The target is the probable chemoreceptor glutamine deamidase CheD, from Archaea.

Target sequence: MKKRNVGIAEMMICRQPEVLTILGLGSCVAVALYHERTKTGGLAHVMLPKGSAQKSSRPAKYANIAIPALHEKVLEEIGGKGRIAAKICGGSKMFKSAAGFHIGEHNVTAAREELAKLGLKIVGEDCGSDYGRNVTFTPENGKLIIRSVNGVTLL

Starting binder sequence: MKFELNEKAEKDYEKQEKKFIKKYGEKALKKLKKFADKNSNGNPYVALELLMIAEDHPEILEKIGLKLV

Here is the predicted structure of the unmutated complex.
Amino acid sequence: MKKRNVGIAEMMICRQPEVLTILGLGSCVAVALYHERTKTGGLAHVMLPKGSAQKSSRPAKYANIAIPALHEKVLEEIGGKGRIAAKICGGSKMFKSAAGFHIGEHNVTAAREELAKLGLKIVGEDCGSDYGRNVTFTPENGKLIIRSVNGVTLL
Amino acid sequence: MKFELNEKAEKDYEKQEKKFIKKYGEKALKKLKKFADKNSNGNPYVALELLMIAEDHPEILEKIGLKLV
Repeated sequence: MKKRNVGIAEMMICRQPEVLTILGLGSCVAVALYHERTKTGGLAHVMLPKGSAQKSSRPAKYANIAIPALHEKVLEEIGGKGRIAAKICGGSKMFKSAAGFHIGEHNVTAAREELAKLGLKIVGEDCGSDYGRNVTFTPENGKLIIRSVNGVTLL
Repeated sequence: MKFELNEKAEKDYEKQEKKFIKKYGEKALKKLKKFADKNSNGNPYVALELLMIAEDHPEILEKIGLKLV
């Protein structure tokens, strides 16, 4: 089993036996896309809700860029068409004592909006709260294994 | 549960710390790390998130109690 870590503002495609991980997910949102028939998917580590490719050397940190790009990469990997389901997690309220700073909440909202624009159904969510998450995406069955102080959640 | 930076994240963190110190100073970095610890039960990935967010949105630094100079 190969583990590949998806760092902040990165995205990766995988098939079994690879698994993808995100460690210490806080206000960022993990977006997983999965095509069940080919057991192919991808994971994006989204940091900010919106931005422009011209303003950053790492534009995949923005939900409005990363999520469409991840979808395109998964489509290419599966032959150009197919039913792709989405799961999201993260977006914790890590900065509660910074009044008016709701980046986690805004990331979740942006992820939902971008997925809806692409016509992708969200079939699992574990977002919000105030704790960090370690996430494993397993293309064998498309599950997200989410570990936190509250134990394990499977999406 | 305890979060620890892996090797990849450690390298990113060191790069981000150096960039932050150059722009805002070590005192500001220590305050940012204290804020992140306080709001994340010591999860070091949260501090890394803050450093990277501040690159795009330096106004966040005032919201967490830093004075920008």

Every structure and binding outcome described here comes from prediction, and none has been measured.

## Variant 1: K63R

Binder K63, in helix 4, rests against target F101. With arginine in its place, predicted binding is unchanged. R63 meets the same ring, probably because both side chains offer a long aliphatic stem. The starting design remains the current lead.

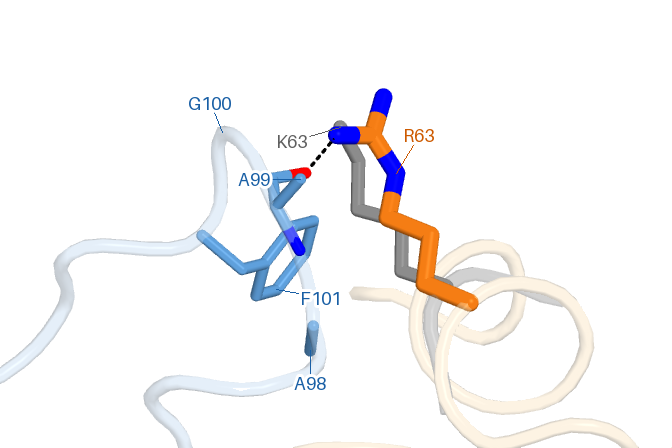
K63R near target A98, G100 and F101, with the old side chain gray, the new one orange and target residues blue. Throughout, dashed lines are the polar contacts of just the one model drawn; the text follows the consensus of the predictions, so the two can differ.

## Variant 2: I64L

Binder I64, also in helix 4, only grazes target A98. The replacement is predicted to stabilize the complex, and this variant becomes the current lead. L64 nestles among target F95, F101 and I103. Moving the side-chain branch away from the backbone probably eases the fit into this hydrophobic patch.

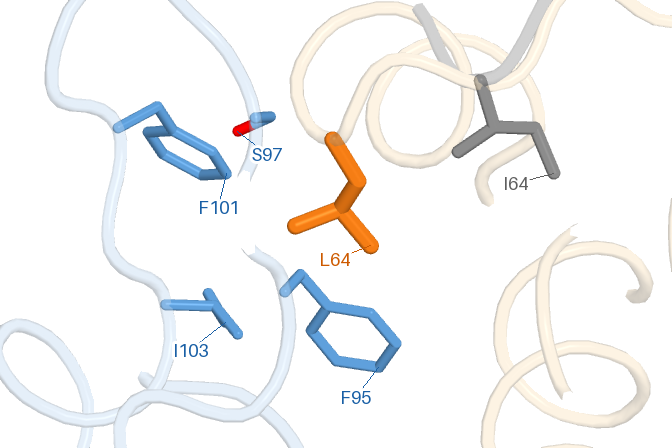
I64L with target F95, F101 and I103, the old binder overlaid on the new pose.

## Variant 3: M52E, H57D, L64I, L66F

Binder M52 touches target I8, M47 and R58, while binder H57 meets target L48 and Y62. Binder L64 occupies the hydrophobic patch, and L66 has no lasting partner.

Predicted binding stays about level, so the current lead is kept. E52 forms a salt bridge with target R58, D57 preserves the histidine's contacts, and F66 remains unengaged. I64 reaches the patch here, so leucine's advantage may depend on the surrounding sequence.

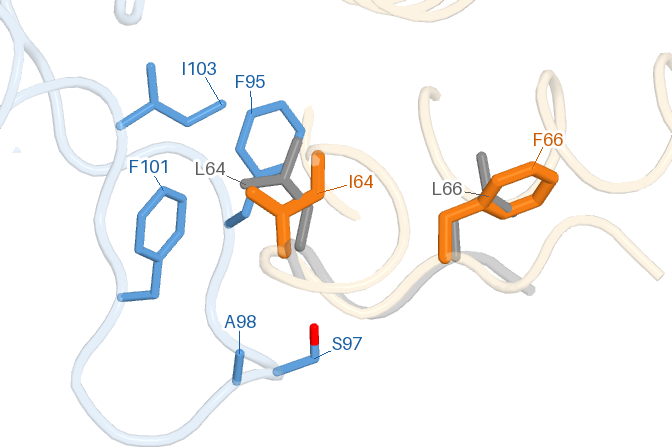
L64I and L66F with target F95, F101 and I103.

## Variant 4: D12P, F35L, N39A, E49K

Binder D12 brushes target R58. Binder F35 and N39 lie against target F95, with N39 also hydrogen-bonding to the target K96 backbone. In helix 3, binder E49 hydrogen-bonds to target S27 and touches target C28, M47 and F95.

Predicted binding is far weaker, and the set is dropped. A39 loses the backbone bond, L35 leaves target F95, and K49 retains only target C28. The charge reversal could be responsible, as could proline disrupting helix 1, but neither is tested alone.

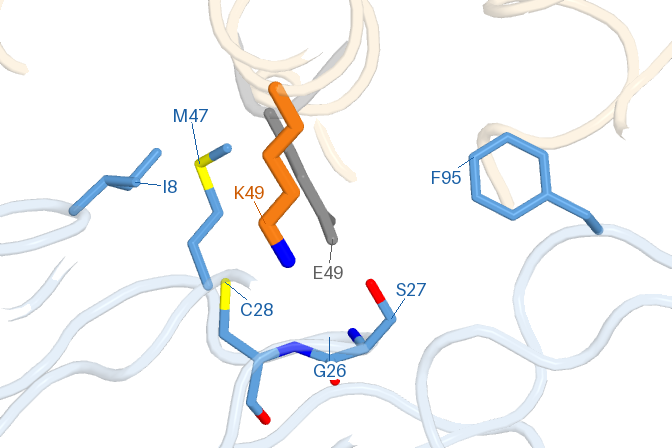
E49K with target S27, C28, M47 and F95.

## Variant 5: Q16Y, N39E, V46T, H57D

Binder Q16 hardly reaches target R58, binder N39 and V46 share target F95, and binder H57 hydrogen-bonds to target Y62. The replacements are predicted to be tolerated, without displacing the current lead.

Y16 gains a hydrogen bond to target R58, and E39 bonds to target K96 and S97. T46 and D57 keep their predecessors' partners. The added bonds may bring little because polar groups give up water to form them.

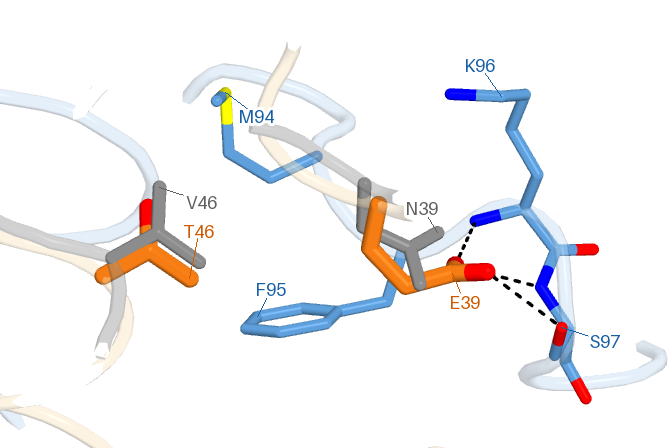
N39E and V46T with target M94, F95, K96 and S97.

## Variant 6: N6Y, Y45M, I53F, K63G

Binder N6 hydrogen-bonds to target N5, and binder Y45 covers target L23 and G24. Binder I53 and K63 touch target M47 and F101, respectively.

This combination is predicted to destabilize the complex severely and is not retained. Y6 has no stable contact, M45 trades target L23 for I8, and G63 scarcely reaches target F101. F53 adds contact with target L48, apparently too little to offset the losses.

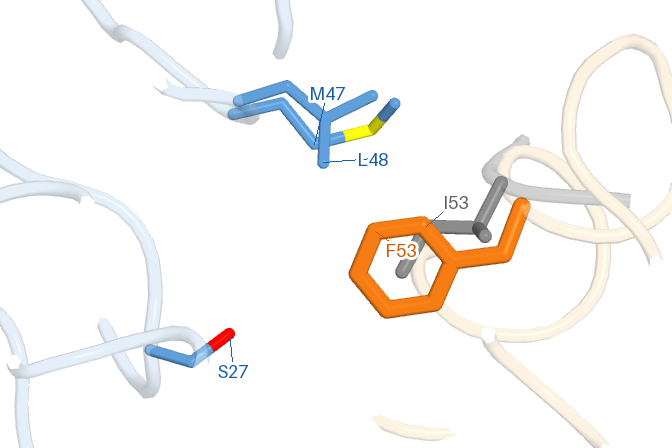
I53F with target S27, M47 and L48.

## Variant 7: D56E

At the end of helix 3, binder D56 forms a salt bridge with target K61 and a hydrogen bond with target S56. Lengthening it leaves predicted binding unchanged, and the current lead stands. E56 keeps only the salt bridge, suggesting that the hydrogen bond is dispensable.

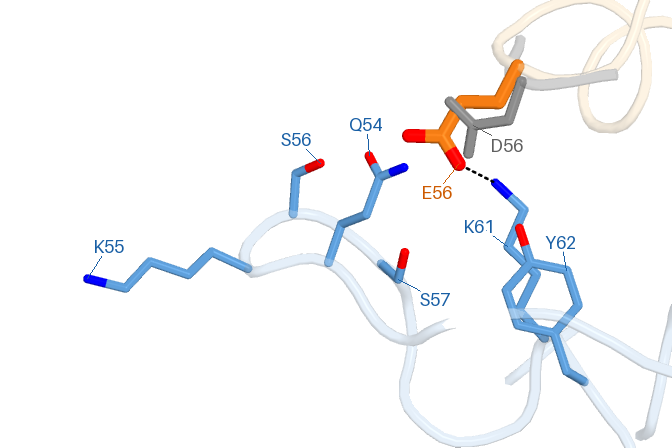
D56E with target S56, K61 and Y62.

## Variant 8: E49Q

Binder E49 bonds to target S27 beside target C28, M47 and F95. Glutamine is predicted to be tolerated, with no gain over the current lead, which stays. Q49 keeps all these partners except F95. A negative charge seems unnecessary here, since a neutral amide of similar size serves as well.

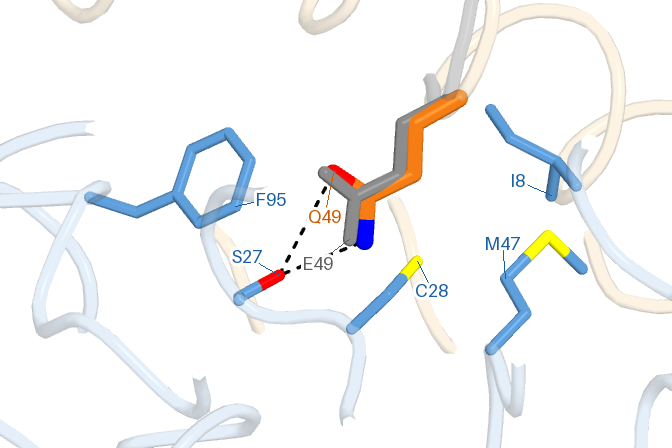
E49Q with target S27, C28, M47 and F95.

## Variant 9: N6T, N39V, E55Y, H57L

Binder N6, N39, E55 and H57 hydrogen-bond to target N5, K96, S57 and Y62, respectively. Predicted binding is sharply reduced, and the variant is set aside.

All these bonds disappear, although L57 touches target L48 and I103. The binder also shifts, and its M1 and F3 lose some contacts. The polar residues may jointly help to position it.

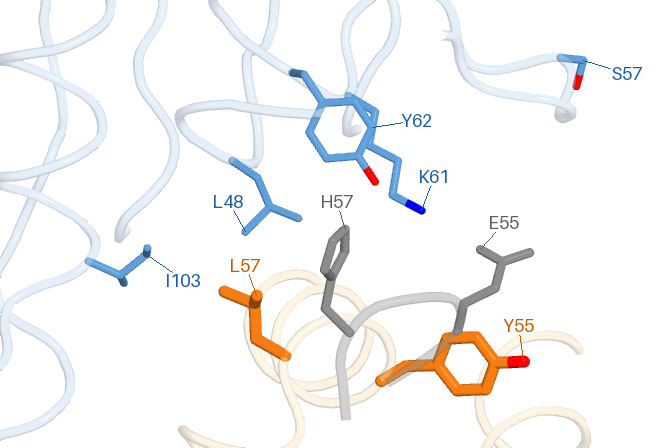
H57L and E55Y with target L48, S57, Y62 and I103.

## Variant 10: N41K

Binder loop residue N41 hydrogen-bonds to the backbone of target D130. Lysine makes no appreciable difference to predicted binding and is not carried forward. K41 forms a salt bridge with the same aspartate, plausibly an even exchange of one polar interaction for another.

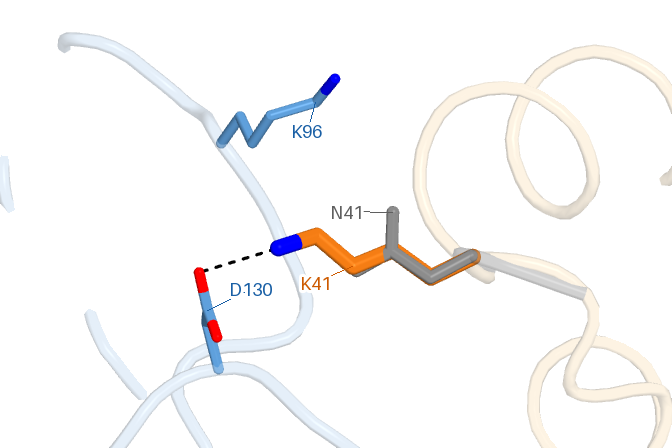
N41K with target K96 and D130.

## Variant 11: M1S, K63F, L64T, G65Y

Binder M1 lies across target N134, R147, S148 and V149. Near the other terminus, binder K63 and L64 cover the patch around target F101, and binder G65 skims target S97.

The set is predicted to be highly damaging and is discarded. No reliable pose emerges, so new contacts cannot be assigned. Putting small polar residues in place of M1 and L64 may loosen both ends of the binder at once.

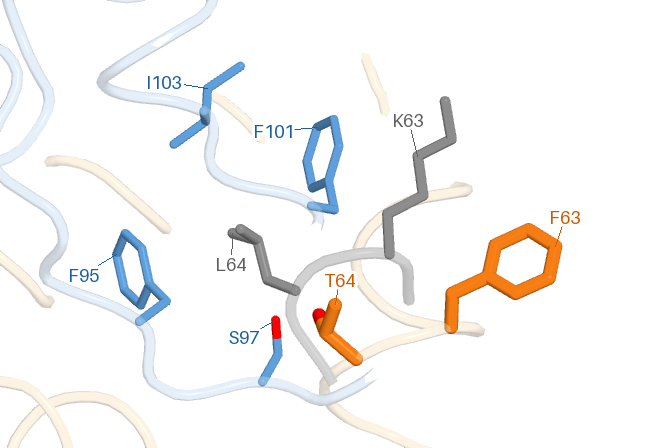
L64T and K63F with target F95, F101 and I103, the variant overlaid on the earlier design's pose.

## Variant 12: F35Y, N39W, N43R, K63L

Binder F35 and N39 contact target F95, and binder K63 contacts target F101. Binder loop residue N43 sits against target G24 and hydrogen-bonds to its backbone.

Predicted binding is much weaker, leaving the current lead in place. R43 loses the backbone bond, W39 moves to target M94, and Y35 makes only glancing contact, while L63 still meets target F101. Bulky residues may fit this binder loop poorly, though the individual effects cannot be separated.

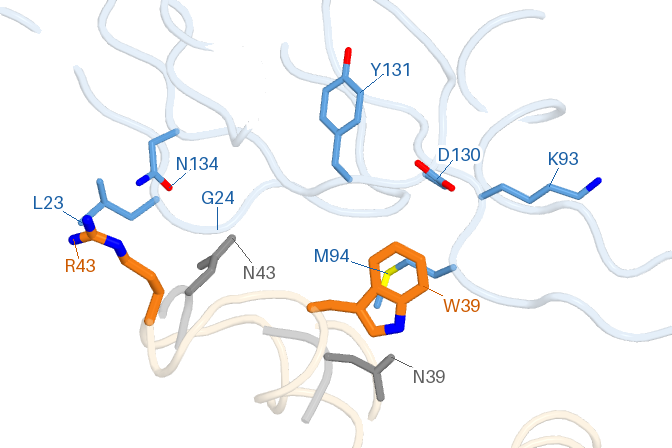
N43R and N39W with target G24, M94 and N134, the old binder overlaid on the new pose.

## Variant 13: F3L, N6L, M52Q, D56S

Binder F3 lies against target G24, G132, R133 and N134, and binder N6 bonds to target N5. Binder M52 touches target I8, M47 and R58, while binder D56 pairs with target K61.

Together the replacements are predicted to destabilize the complex greatly, and none is kept. The binder can no longer be placed with confidence. Removing an aromatic ring, a hydrogen-bonding amide and a paired charge probably takes away too much support.

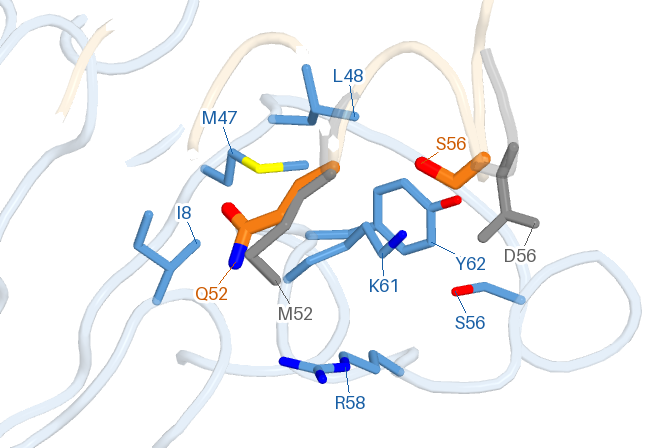
M52Q and D56S with target I8, M47, R58 and K61, the variant overlaid on the earlier design's pose.

## Variant 14: N6D, Q16Y, N39D, E49Q

Binder N6, N39 and E49 hydrogen-bond to target N5, the target K96 backbone and target S27, respectively. Binder Q16 lies at the edge of target R58. Predicted binding is improved, and this variant becomes the current lead.

D6 and D39 preserve their hydrogen bonds, D39 now leans on target K96, and binder V46 regains target M94. Y16 only brushes target R58, and Q49 lacks the bond to target S27. Aspartate may suit the nearby lysine while keeping asparagine's shape, but the contacts do not clearly explain the gain. E49Q was neutral alone, and the credit belongs to the set.

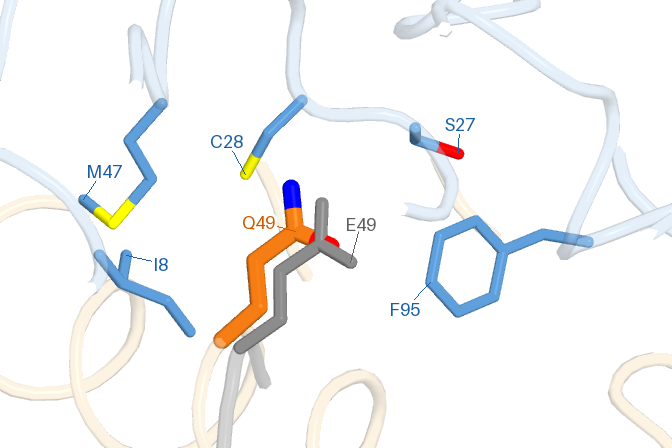
E49Q with target I8, S27, C28 and M47.

## Variant 15: N43Q

Binder N43 still rests on target G24 and bonds to its backbone. Extending it by one methylene is predicted to be very damaging, so asparagine stays. Q43 loses the glycine and only skims target M94 and G132. Because the amide is conserved, length is the likely problem: this close approach to the target backbone seems to need a short side chain.

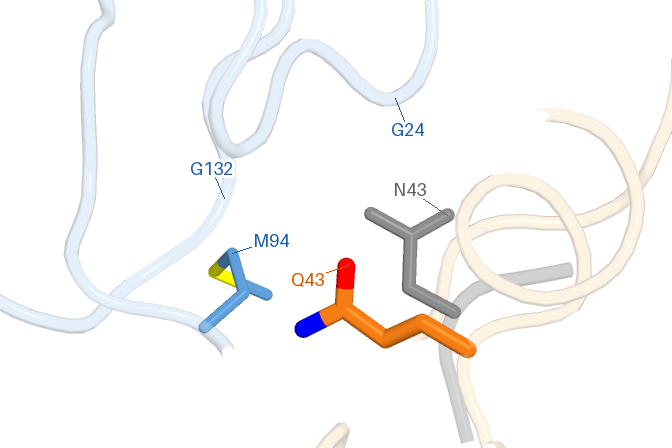
N43Q with target G24, M94 and G132.

## Variant 16: D39S, Y45E, Q49R, D56N

Binder D39 bonds to the target K96 backbone, and binder Y45 covers target I8, L23 and G24. Binder Q49 touches target C28 and M47, while binder D56 pairs with target K61.

Predicted binding is greatly reduced, and the current lead holds. S39 loses the backbone bond, E45 keeps only target I8, and N56 exchanges the salt bridge for a hydrogen bond. R49 does bond to target S27. Placing a charge where tyrosine covered a largely nonpolar surface is one plausible cause among several.

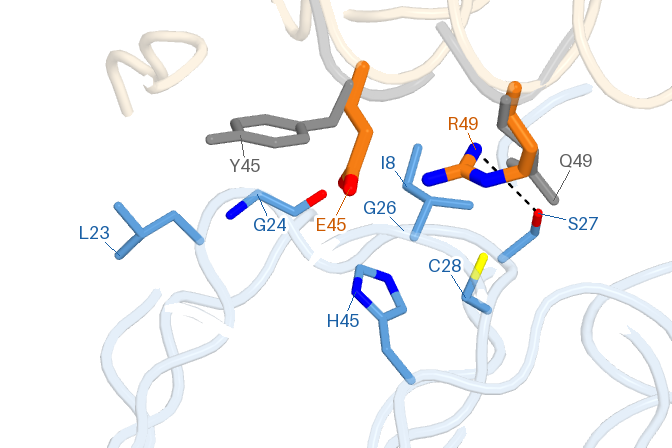
Q49R and Y45E with target I8, L23, G24, S27 and C28.

## The final design

The best design is variant 14, carrying N6D, Q16Y, N39D, E49Q and the earlier I64L. Its predicted binding is far stronger than that of the starting binder, and its interface is modelled with confidence.

Final binder sequence: MKFELDEKAEKDYEKYEKKFIKKYGEKALKKLKKFADKDSNGNPYVALQLLMIAEDHPEILEKLGLKLV

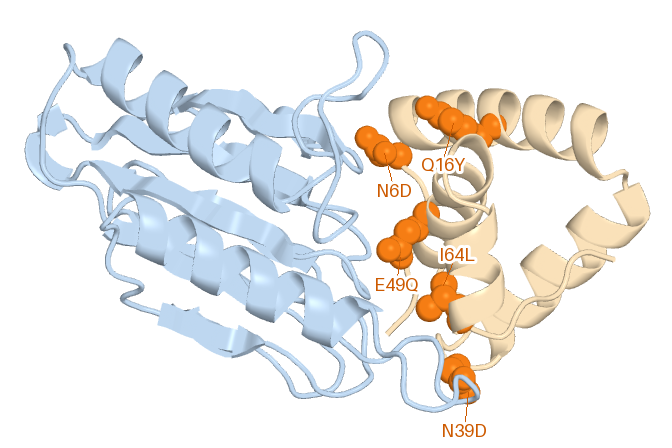
The final complex, with the target pale blue, the binder pale orange and side chains that differ from the start as orange spheres.

## What this target wants

The predictions favor hydrophobic coverage of several target patches. Leucine at binder position 64, against target F95, F101 and I103, is the only replacement predicted to be advantageous alone. Binder F35, V46 and L50 also gather around target F95. Along helix 3, binder Y45, L48, M52 and I53 cover the surface around target I8 and M47, while binder M1 and F3 lie near target N134.

Between these patches, the predictions favor polar side chains of suitable reach. The clearest case is binder N43 against the target G24 backbone, where even glutamine is costly. On the binder, asparagine or aspartate suits positions 6 and 39, with glutamate also tolerated at 39, and glutamate or glutamine suits 49. Either acid at binder position 56 can pair with target K61, and histidine or aspartate at 57 can bond to target Y62.

The predictions argue against lengthening binder N43. Less certainly, since these changes come only in groups, they disfavor nonpolar residues at binder positions 6 and 39, positive charge at 49, loss of the rings at 3 and 45, and small polar residues at 1 and 64. Extra hydrogen bonds or salt bridges do not reliably strengthen predicted binding.